Reading a Minibinder Interface on a PTS EIIA Protein, One Swap at a Time

The target is the ascorbate-specific PTS system EIIA component from an Erysipelotrichia bacterium, possibly one domain of it. It belongs to a bacterial machinery that imports and phosphorylates sugars.

Target sequence: MENINIKNIKMNQTAKDWQQALTITCNVLVDSGSITSEYTQACIDSVLEYGPYIVLSPGFALAHSRPSEAVIKSDMSLVVFDNDIIFGSDNDPVRVIICLACTDHHQHVERLSKIGEKMFEDEHLIEKIIQCKTLEDISVLING

The site combines a loop stretch with helices. Target residues Y50, Y53, L56, H64 and R66 lie on one side, and H105, H108, V109, E110, L112, G116, E117, M119, F120 and E121 on the other. It offers greasy patches, histidines that can hydrogen-bond, and a cluster of acids.

The binder is an 89-residue helical minibinder.

Starting binder sequence: MTPDEVLKKFGKGKDPRKRLLKNFLLIFIQTDGIDVDEVKKFFLRLLRASAKSRGEKPPSAKELNEEQYEEFIEFVEFIEELYELKKKQ

Folding the sequences together gives this model.
Amino acid sequence: MENINIKNIKMNQTAKDWQQALTITCNVLVDSGSITSEYTQACIDSVLEYGPYIVLSPGFALAHSRPSEAVIKSDMSLVVFDNDIIFGSDNDPVRVIICLACTDHHQHVERLSKIGEKMFEDEHLIEKIIQCKTLEDISVLING
Amino acid sequence: MTPDEVLKKFGKGKDPRKRLLKNFLLIFIQTDGIDVDEVKKFFLRLLRASAKSRGEKPPSAKELNEEQYEEFIEFVEFIEELYELKKKQ
Repeated sequence: MENINIKNIKMNQTAKDWQQALTITCNVLVDSGSITSEYTQACIDSVLEYGPYIVLSPGFALAHSRPSEAVIKSDMSLVVFDNDIIFGSDNDPVRVIICLACTDHHQHVERLSKIGEKMFEDEHLIEKIIQCKTLEDISVLING
Repeated sequence: MTPDEVLKKFGKGKDPRKRLLKNFLLIFIQTDGIDVDEVKKFFLRLLRASAKSRGEKPPSAKELNEEQYEEFIEFVEFIEELYELKKKQ
């Protein structure tokens, strides 16, 4: 089972700031019908309220918010940026952002666990994703 | 205390894996009323994944070595502190 459907993986994107980077990444799921734009805004609002806690490791942020009616279907997207994204975190700059949207608590825990397992299996995972030249290579790393 | 302030207090450790683990935990706390037992299970899954990547036998909770157990306890204390802060708000 894929952790992130390759249709939801994009690369070679640029963003002027972290708000646009989150918008680009979450809107992959808006475009696929998995979330509404209210979820994208909720992810941005969370960073504004609580600071850049979503920057989990060097180069990597996980955009997420609580399960809500704005989540139609549990899903994830991944976007690789060509430019440095600055959130104000000790882990800046960011180049890889995942949007995680879940309909319920069980999906939230399970999907986070899958991503966490990948990152603990390979401490260089994010660096490898940044270096990928194709979406298929990214898919192998995050889904394999 | 905000999630970012908590991260500055606990997430600035020298061990990148411990910092990553603490950051994942903060996500659990912020997104729903995560059960501490579920968070402990999540932590063990990540420790087991790390052991497997090094070609080592993945530990059960009872089989954690002293260093792994100290990380587990520190992690549980961190989560319980955050949970108590959230209840006060």

Its helix 2 lays L20, F24, I27 and F28 along the greasy part of the site, while T31 and D32 reach the histidines. On helix 3, R45 forms a salt bridge with target E110 and E117, and L46 sits near F120. All structures here are modelled, and each effect comes from comparing a prediction model's interface scores, not from an experiment. Each mutant is compared with the current lead and replaces it only if predicted to be better.

1. What does trimming a leucine on helix 3 do, in the swap L46A? In the starting design, binder L46 packs against target G116, E117 and F120. The mutant is predicted to bind worse, so the start remains the current lead. A46 keeps only F120, and neighboring A49 loses its contact with E117. The likely reason is size: alanine is too small to cover what leucine covers.

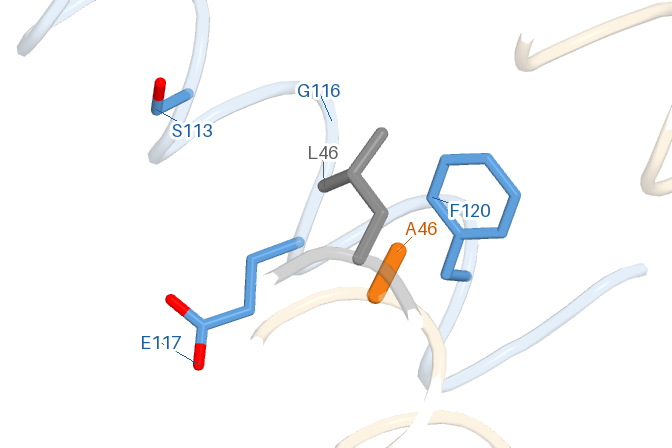
L46A beside target S113, G116, E117 and F120, with the old side chain gray, the new one orange and the target's residues blue. Only one of the repeated predictions is pictured each time, with dashes for its possible hydrogen bonds; the text counts only contacts that most of the models share.

2. Can a smaller, more polar residue stand in for I27 on helix 2? The swap is I27T, and the isoleucine packs on target L56, L62, H64 and L112. Predicted affinity falls, and the lead is unchanged. T27 still meets H64 and L112 but gives up both L56 and L62. Threonine probably suits this greasy pocket less well because it brings a hydroxyl and less hydrocarbon.

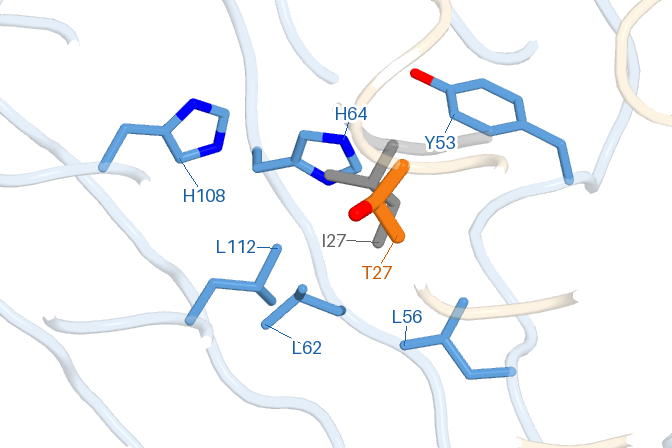
I27T with target Y53, L56, L62, H64, H108 and L112.

3. Does F24, also on helix 2, need to be aromatic, or will another greasy residue do? F24I tests this where the phenylalanine touches target L56, L112, G116 and M119. The swap is computed to be unfavorable and is not kept. I24 holds on to L112 alone, and binder F42 and R45 each lose a contact too. Isoleucine is just as greasy but smaller than the ring, which probably leaves part of the surface uncovered.

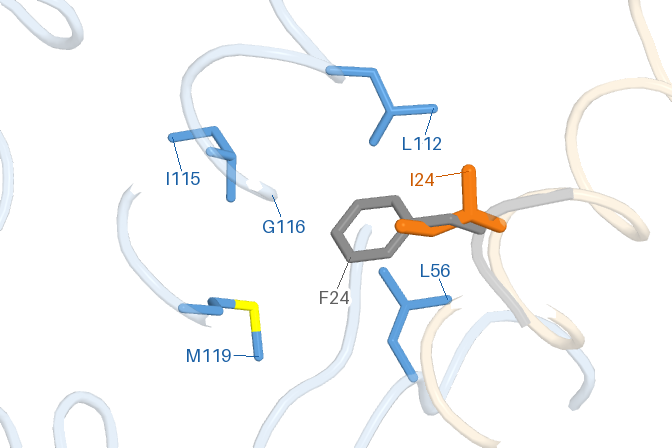
F24I with target L56, L112, I115, G116 and M119.

4. What if T31, near the end of helix 2, trades its hydroxyl for a methyl group, as in T31V? The threonine packs on target H108 and hydrogen-bonds to it. This swap is predicted to be advantageous, and the mutant becomes the current lead. V31 packs on R66 as well as H108, its backbone hydrogen-bonds to H105, and binder R17 gains a salt bridge with target E123. Valine is close to threonine in size, so the added greasy contact may outweigh the lost side-chain hydrogen bond.

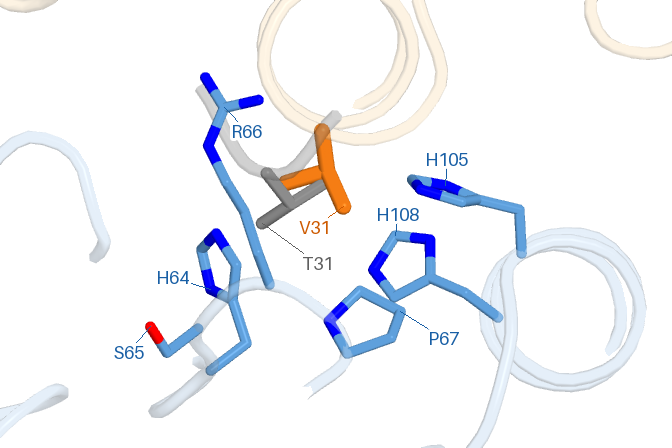
T31V with target H64, S65, R66, P67, H105 and H108.

5. Can an idle position be put to work? R19 on helix 2 has no steady contact with the target, and R19F places an aromatic ring there. The mutant is predicted to bind worse than the T31V lead, which stays. F19 only grazes target L56 and N91. A large greasy side chain that finds so little to pack against is probably a cost, even though D4 and R45 each pick up a contact.

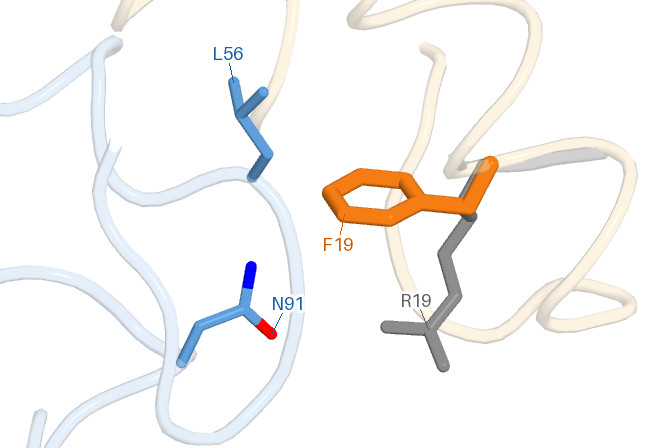
R19F with target L56 and N91.

6. Does L46A fare differently now that V31 is in place? L46 again packs on target G116, E117 and F120 before the swap. Predicted affinity falls here too, and the lead holds. A46 again keeps F120 only, while binder Q30 loses its backbone hydrogen bond to R66. Lost side-chain bulk remains the simplest explanation.

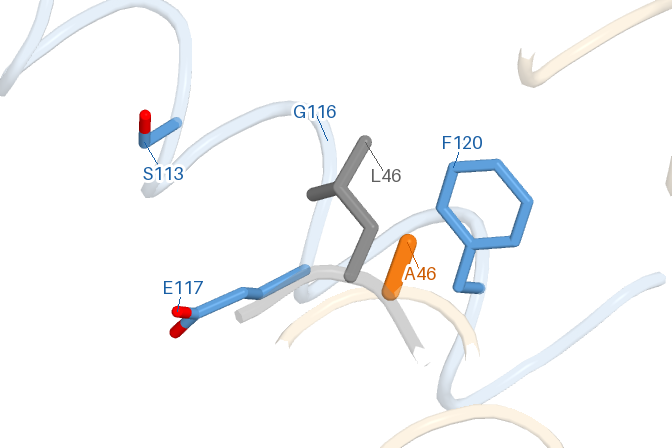
L46A, made in the T31V background, with target S113, G116, E117 and F120.

7. Would a greasy residue serve better than Q30, next to V31 on helix 2? In Q30L, the glutamine being replaced meets the target through a backbone hydrogen bond to R66. The swap is computed to be unfavorable and is dropped. L30 finds no steady contact, and although V31 takes over the bond to R66, F24 and I27 both lose L112. A leucine with nothing to pack on plausibly gains little from being greasy.

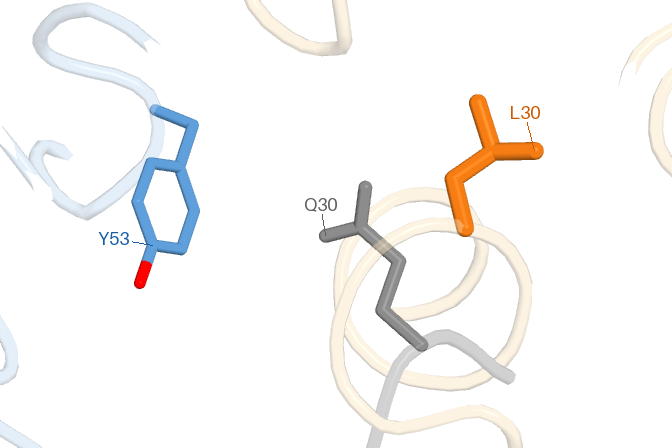
Q30L with target Y53.

8. How would F24 fare as a polar residue? F24N replaces a ring that, in the current lead, packs on target L56, L112, I115, G116, M119 and F120. The mutant is predicted to bind far worse, and the lead stands. The model cannot settle on a placement for it, so no new contacts can be read. A small polar amide is probably a poor substitute for a ring amid so many greasy neighbors.

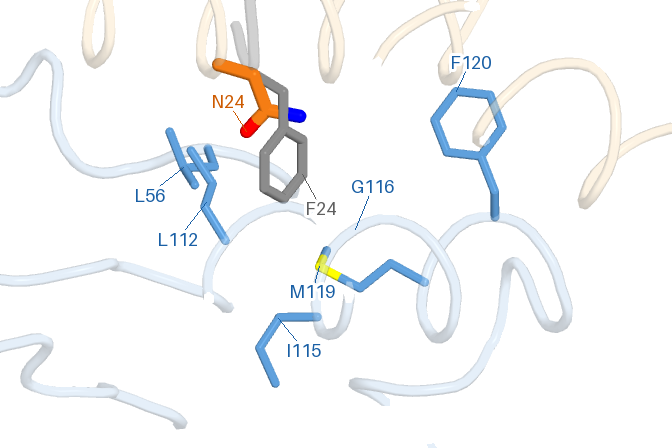
F24N with target L56, L112, I115, G116, M119 and F120.

9. What follows from P3V, a swap on helix 1? The proline packs on target Y50 and Y53. The change is computed to be favorable, so the lead now carries T31V/P3V. V3 itself has no steady contact. Instead, binder V31 now packs on both tyrosines and D32 hydrogen-bonds to H64, while R17 loses its salt bridge with E123. Any benefit therefore looks indirect, perhaps through V31 covering the tyrosines in place of P3.

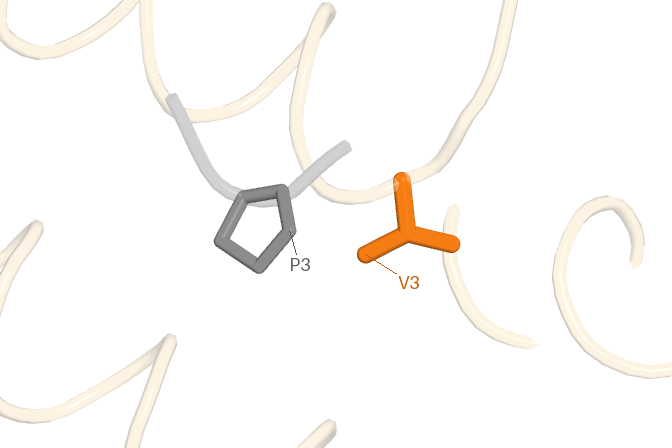
P3V, with the old binder laid onto the new pose; no target residue is close enough to be drawn.

10. And L46A in this newer background? Here L46 packs on target F120 alone. The swap is predicted to be severely damaging, and the lead is kept. A46 still touches F120, but V31 loses Y50 and Y53, and D32 loses its hydrogen bond to H64. The smaller side chain probably packs less fully, though the contacts do not show why the drop is so large.

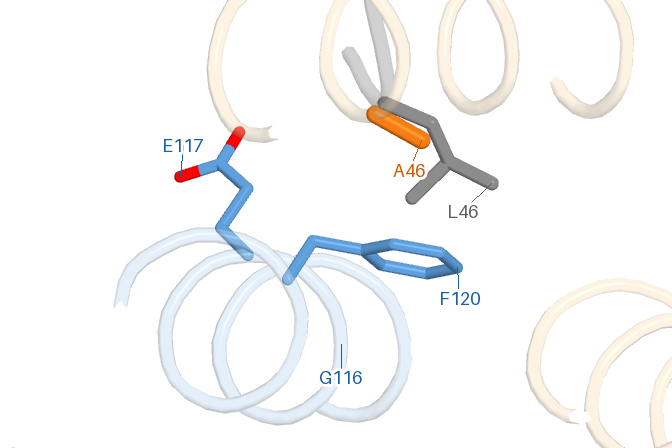
L46A, made in the T31V/P3V background, with target G116, E117 and F120.

11. Could D4 on helix 1, which has no steady contact, do more as a long, positively charged residue? That is D4R. Predicted affinity falls sharply, and the lead remains. R4 does reach the target, with a hydrogen bond to the backbone of L48 and packing on Y50. Yet V31 loses both tyrosines and D32 loses H64. The bulky arginine may be taking space at Y50 that V31 was using.

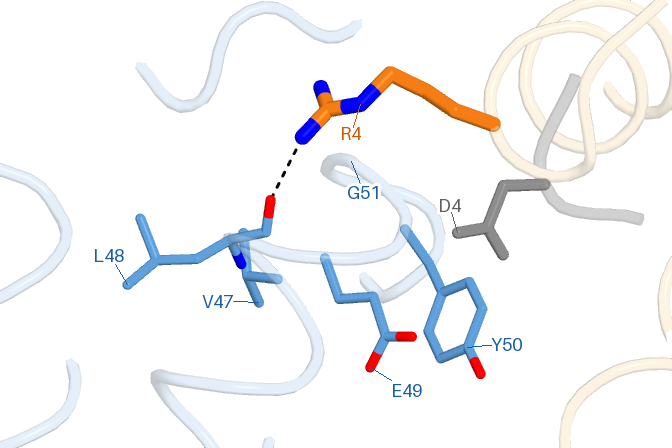
D4R, with the old binder laid onto the new pose, and target V47, L48, E49, Y50 and G51.

12. How much rests on D32, at the end of helix 2? D32A removes an acid that hydrogen-bonds to target H64 and H108 and packs on H108. The mutant is predicted to bind far worse and is set aside. A32 merely brushes H105 and V109, the whole pose shifts, and V31 leaves the tyrosines. Alanine cannot make the side-chain hydrogen bonds that aspartate offers the histidines, which is the likely loss.

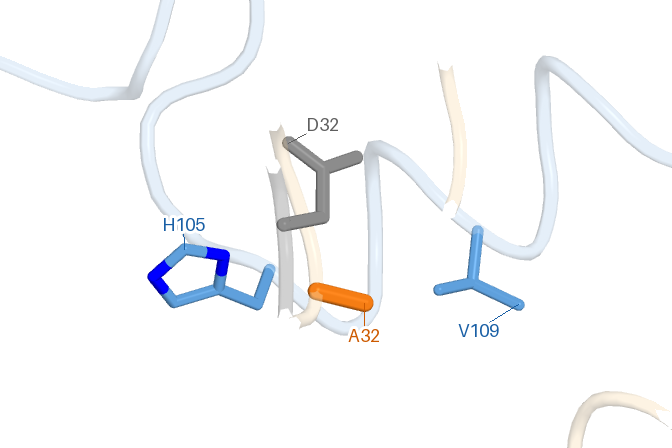
D32A, with the old binder laid onto the new pose, and target H105 and V109.

13. Can an aromatic ring replace R17 on helix 2? Before R17Y, the arginine packs on target F120 and hydrogen-bonds to its backbone. The swap is computed to be strongly unfavorable, and the lead stays. Y17 still packs on F120, but the hydrogen bond is gone, as are V31's contacts with the tyrosines. Stacking greasy surface on F120 is apparently not enough without the arginine's polar, charged end.

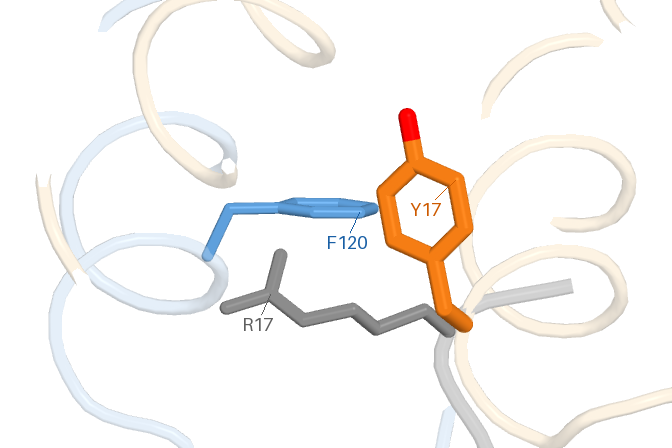
R17Y with target F120.

14. Does Q30 do better as an aromatic that keeps a polar group? In the current lead, Q30 only skims target Y50, and the swap is Q30Y. Predicted affinity drops steeply, and the lead is unchanged. Y30 makes only slight contact with Y50 and R66. Elsewhere, A49 loses F120 and E121, and R45 comes near K114, another positive charge. These shifts fit a weaker interface but do not fully explain so large a fall.

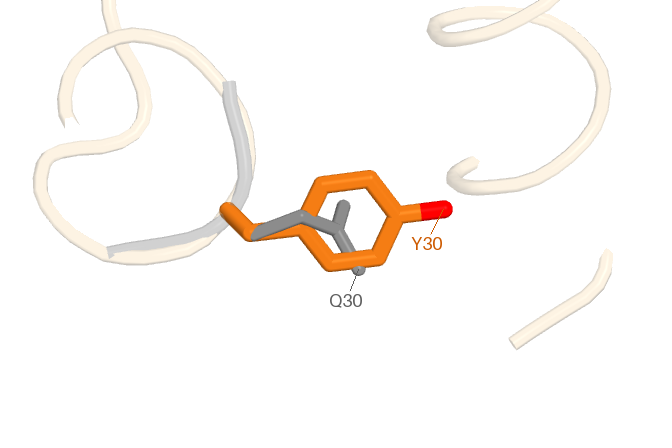
Q30Y; no target residue is close enough to be drawn.

15. Would a larger side chain at L21 make more of F120? L21, on helix 2, just grazes that target residue, and L21F enlarges it. The mutant is predicted to be heavily damaging and goes no further. F21 does pack on F120, but V31 gives up Y50 and Y53, and D32 gives up H64. The extra bulk may gain one contact by disturbing several others.

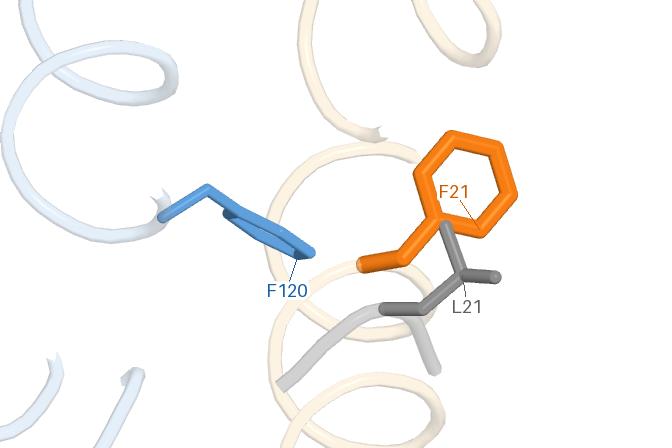
L21F with target F120.

16. What if L46 becomes a ring that can hydrogen-bond, as in L46H? The leucine packs on target F120. Predicted affinity falls greatly, and the lead holds. No reliable placement emerges, so the new contacts are unknown. Histidine is more polar than leucine, which probably suits this greasy contact poorly.

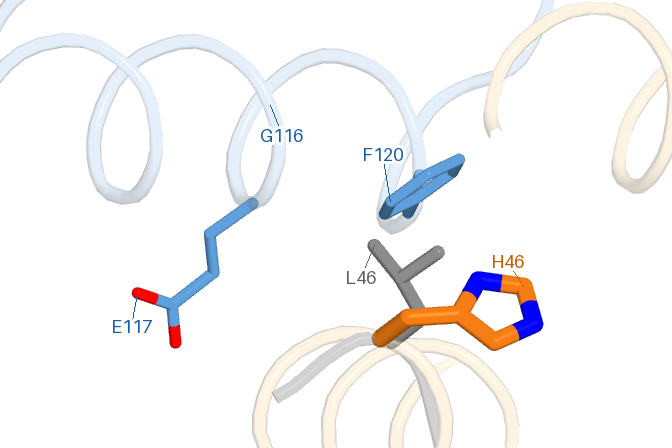
L46H with target G116, E117 and F120.

17. Is there room for more than a methyl group at A49 on helix 3? A49N tests it where the alanine packs on target E117, F120 and E121. The swap is computed to be very unfavorable, and the lead is retained. The model again gives no dependable pose. With three target residues already against A49, a larger, polar asparagine probably fits badly.

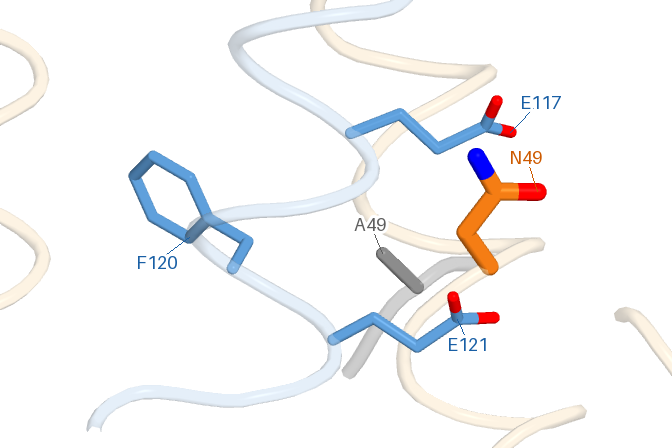
A49N, with the variant laid onto the earlier design's pose, and target E117, F120 and E121.

18. Can greasy packing make up for the acid at D32? In D32L, the old side chain hydrogen-bonds to target H64 and H108 and packs on H108. The mutant is predicted to bind far worse, so the T31V/P3V lead stays. L32 packs on R66 and H108, and its backbone hydrogen-bonds to H105, yet the side-chain hydrogen bonds are lost. Packing alone does not seem to replace them.

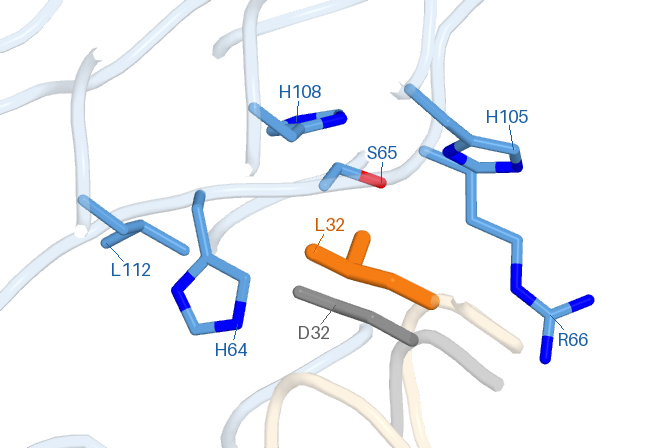
D32L with target H64, S65, R66, H105, H108 and L112.

The best design overall is T31V/P3V, predicted to bind far better than the start.

Final binder sequence: MTVDEVLKKFGKGKDPRKRLLKNFLLIFIQVDGIDVDEVKKFFLRLLRASAKSRGEKPPSAKELNEEQYEEFIEFVEFIEELYELKKKQ

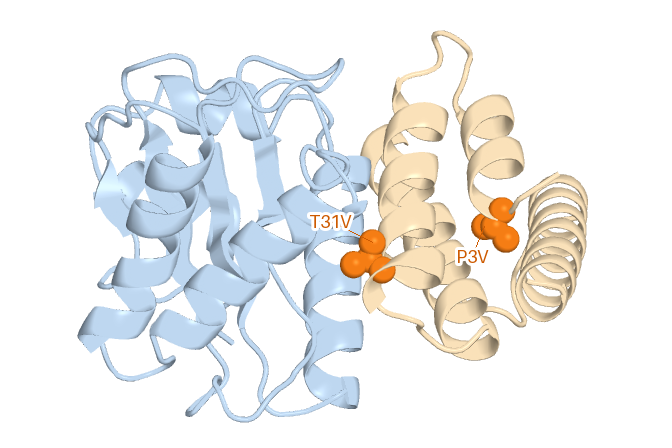
The whole final complex, with the target pale blue, the binder pale orange, and the side chains that differ from the start as orange spheres.

What does this target want from a binder? The predictions favor a greasy core on helix 2. Position 24 wants a full aromatic ring, since both isoleucine and asparagine are computed to be worse, and position 27 favors isoleucine over threonine. On helix 3, position 46 favors leucine: alanine is predicted to be worse in three backgrounds, and histidine also fails. Position 49, pressed against E117, F120 and E121, favors a small residue over asparagine.

Polar groups matter where they have partners. Position 32 favors an acid facing H64 and H108, as neither alanine nor leucine makes up for it. Position 17 favors arginine over tyrosine beside F120. R45, with its salt bridge to E110 and E117, looks well matched to the target's acids, though no swap tests it.

At position 31, valine is favored over threonine, and in the final model it covers Y50 and Y53. Valine at position 3 is favored over proline, probably for indirect reasons.

What should be avoided? The predictions speak against adding bulk at the edges: phenylalanine at 19 or 21, arginine at 4, and leucine or tyrosine at 30 are all computed to be worse. Several of these swaps even gain a contact of their own, so a new contact is worth little if it disturbs the ones already in place.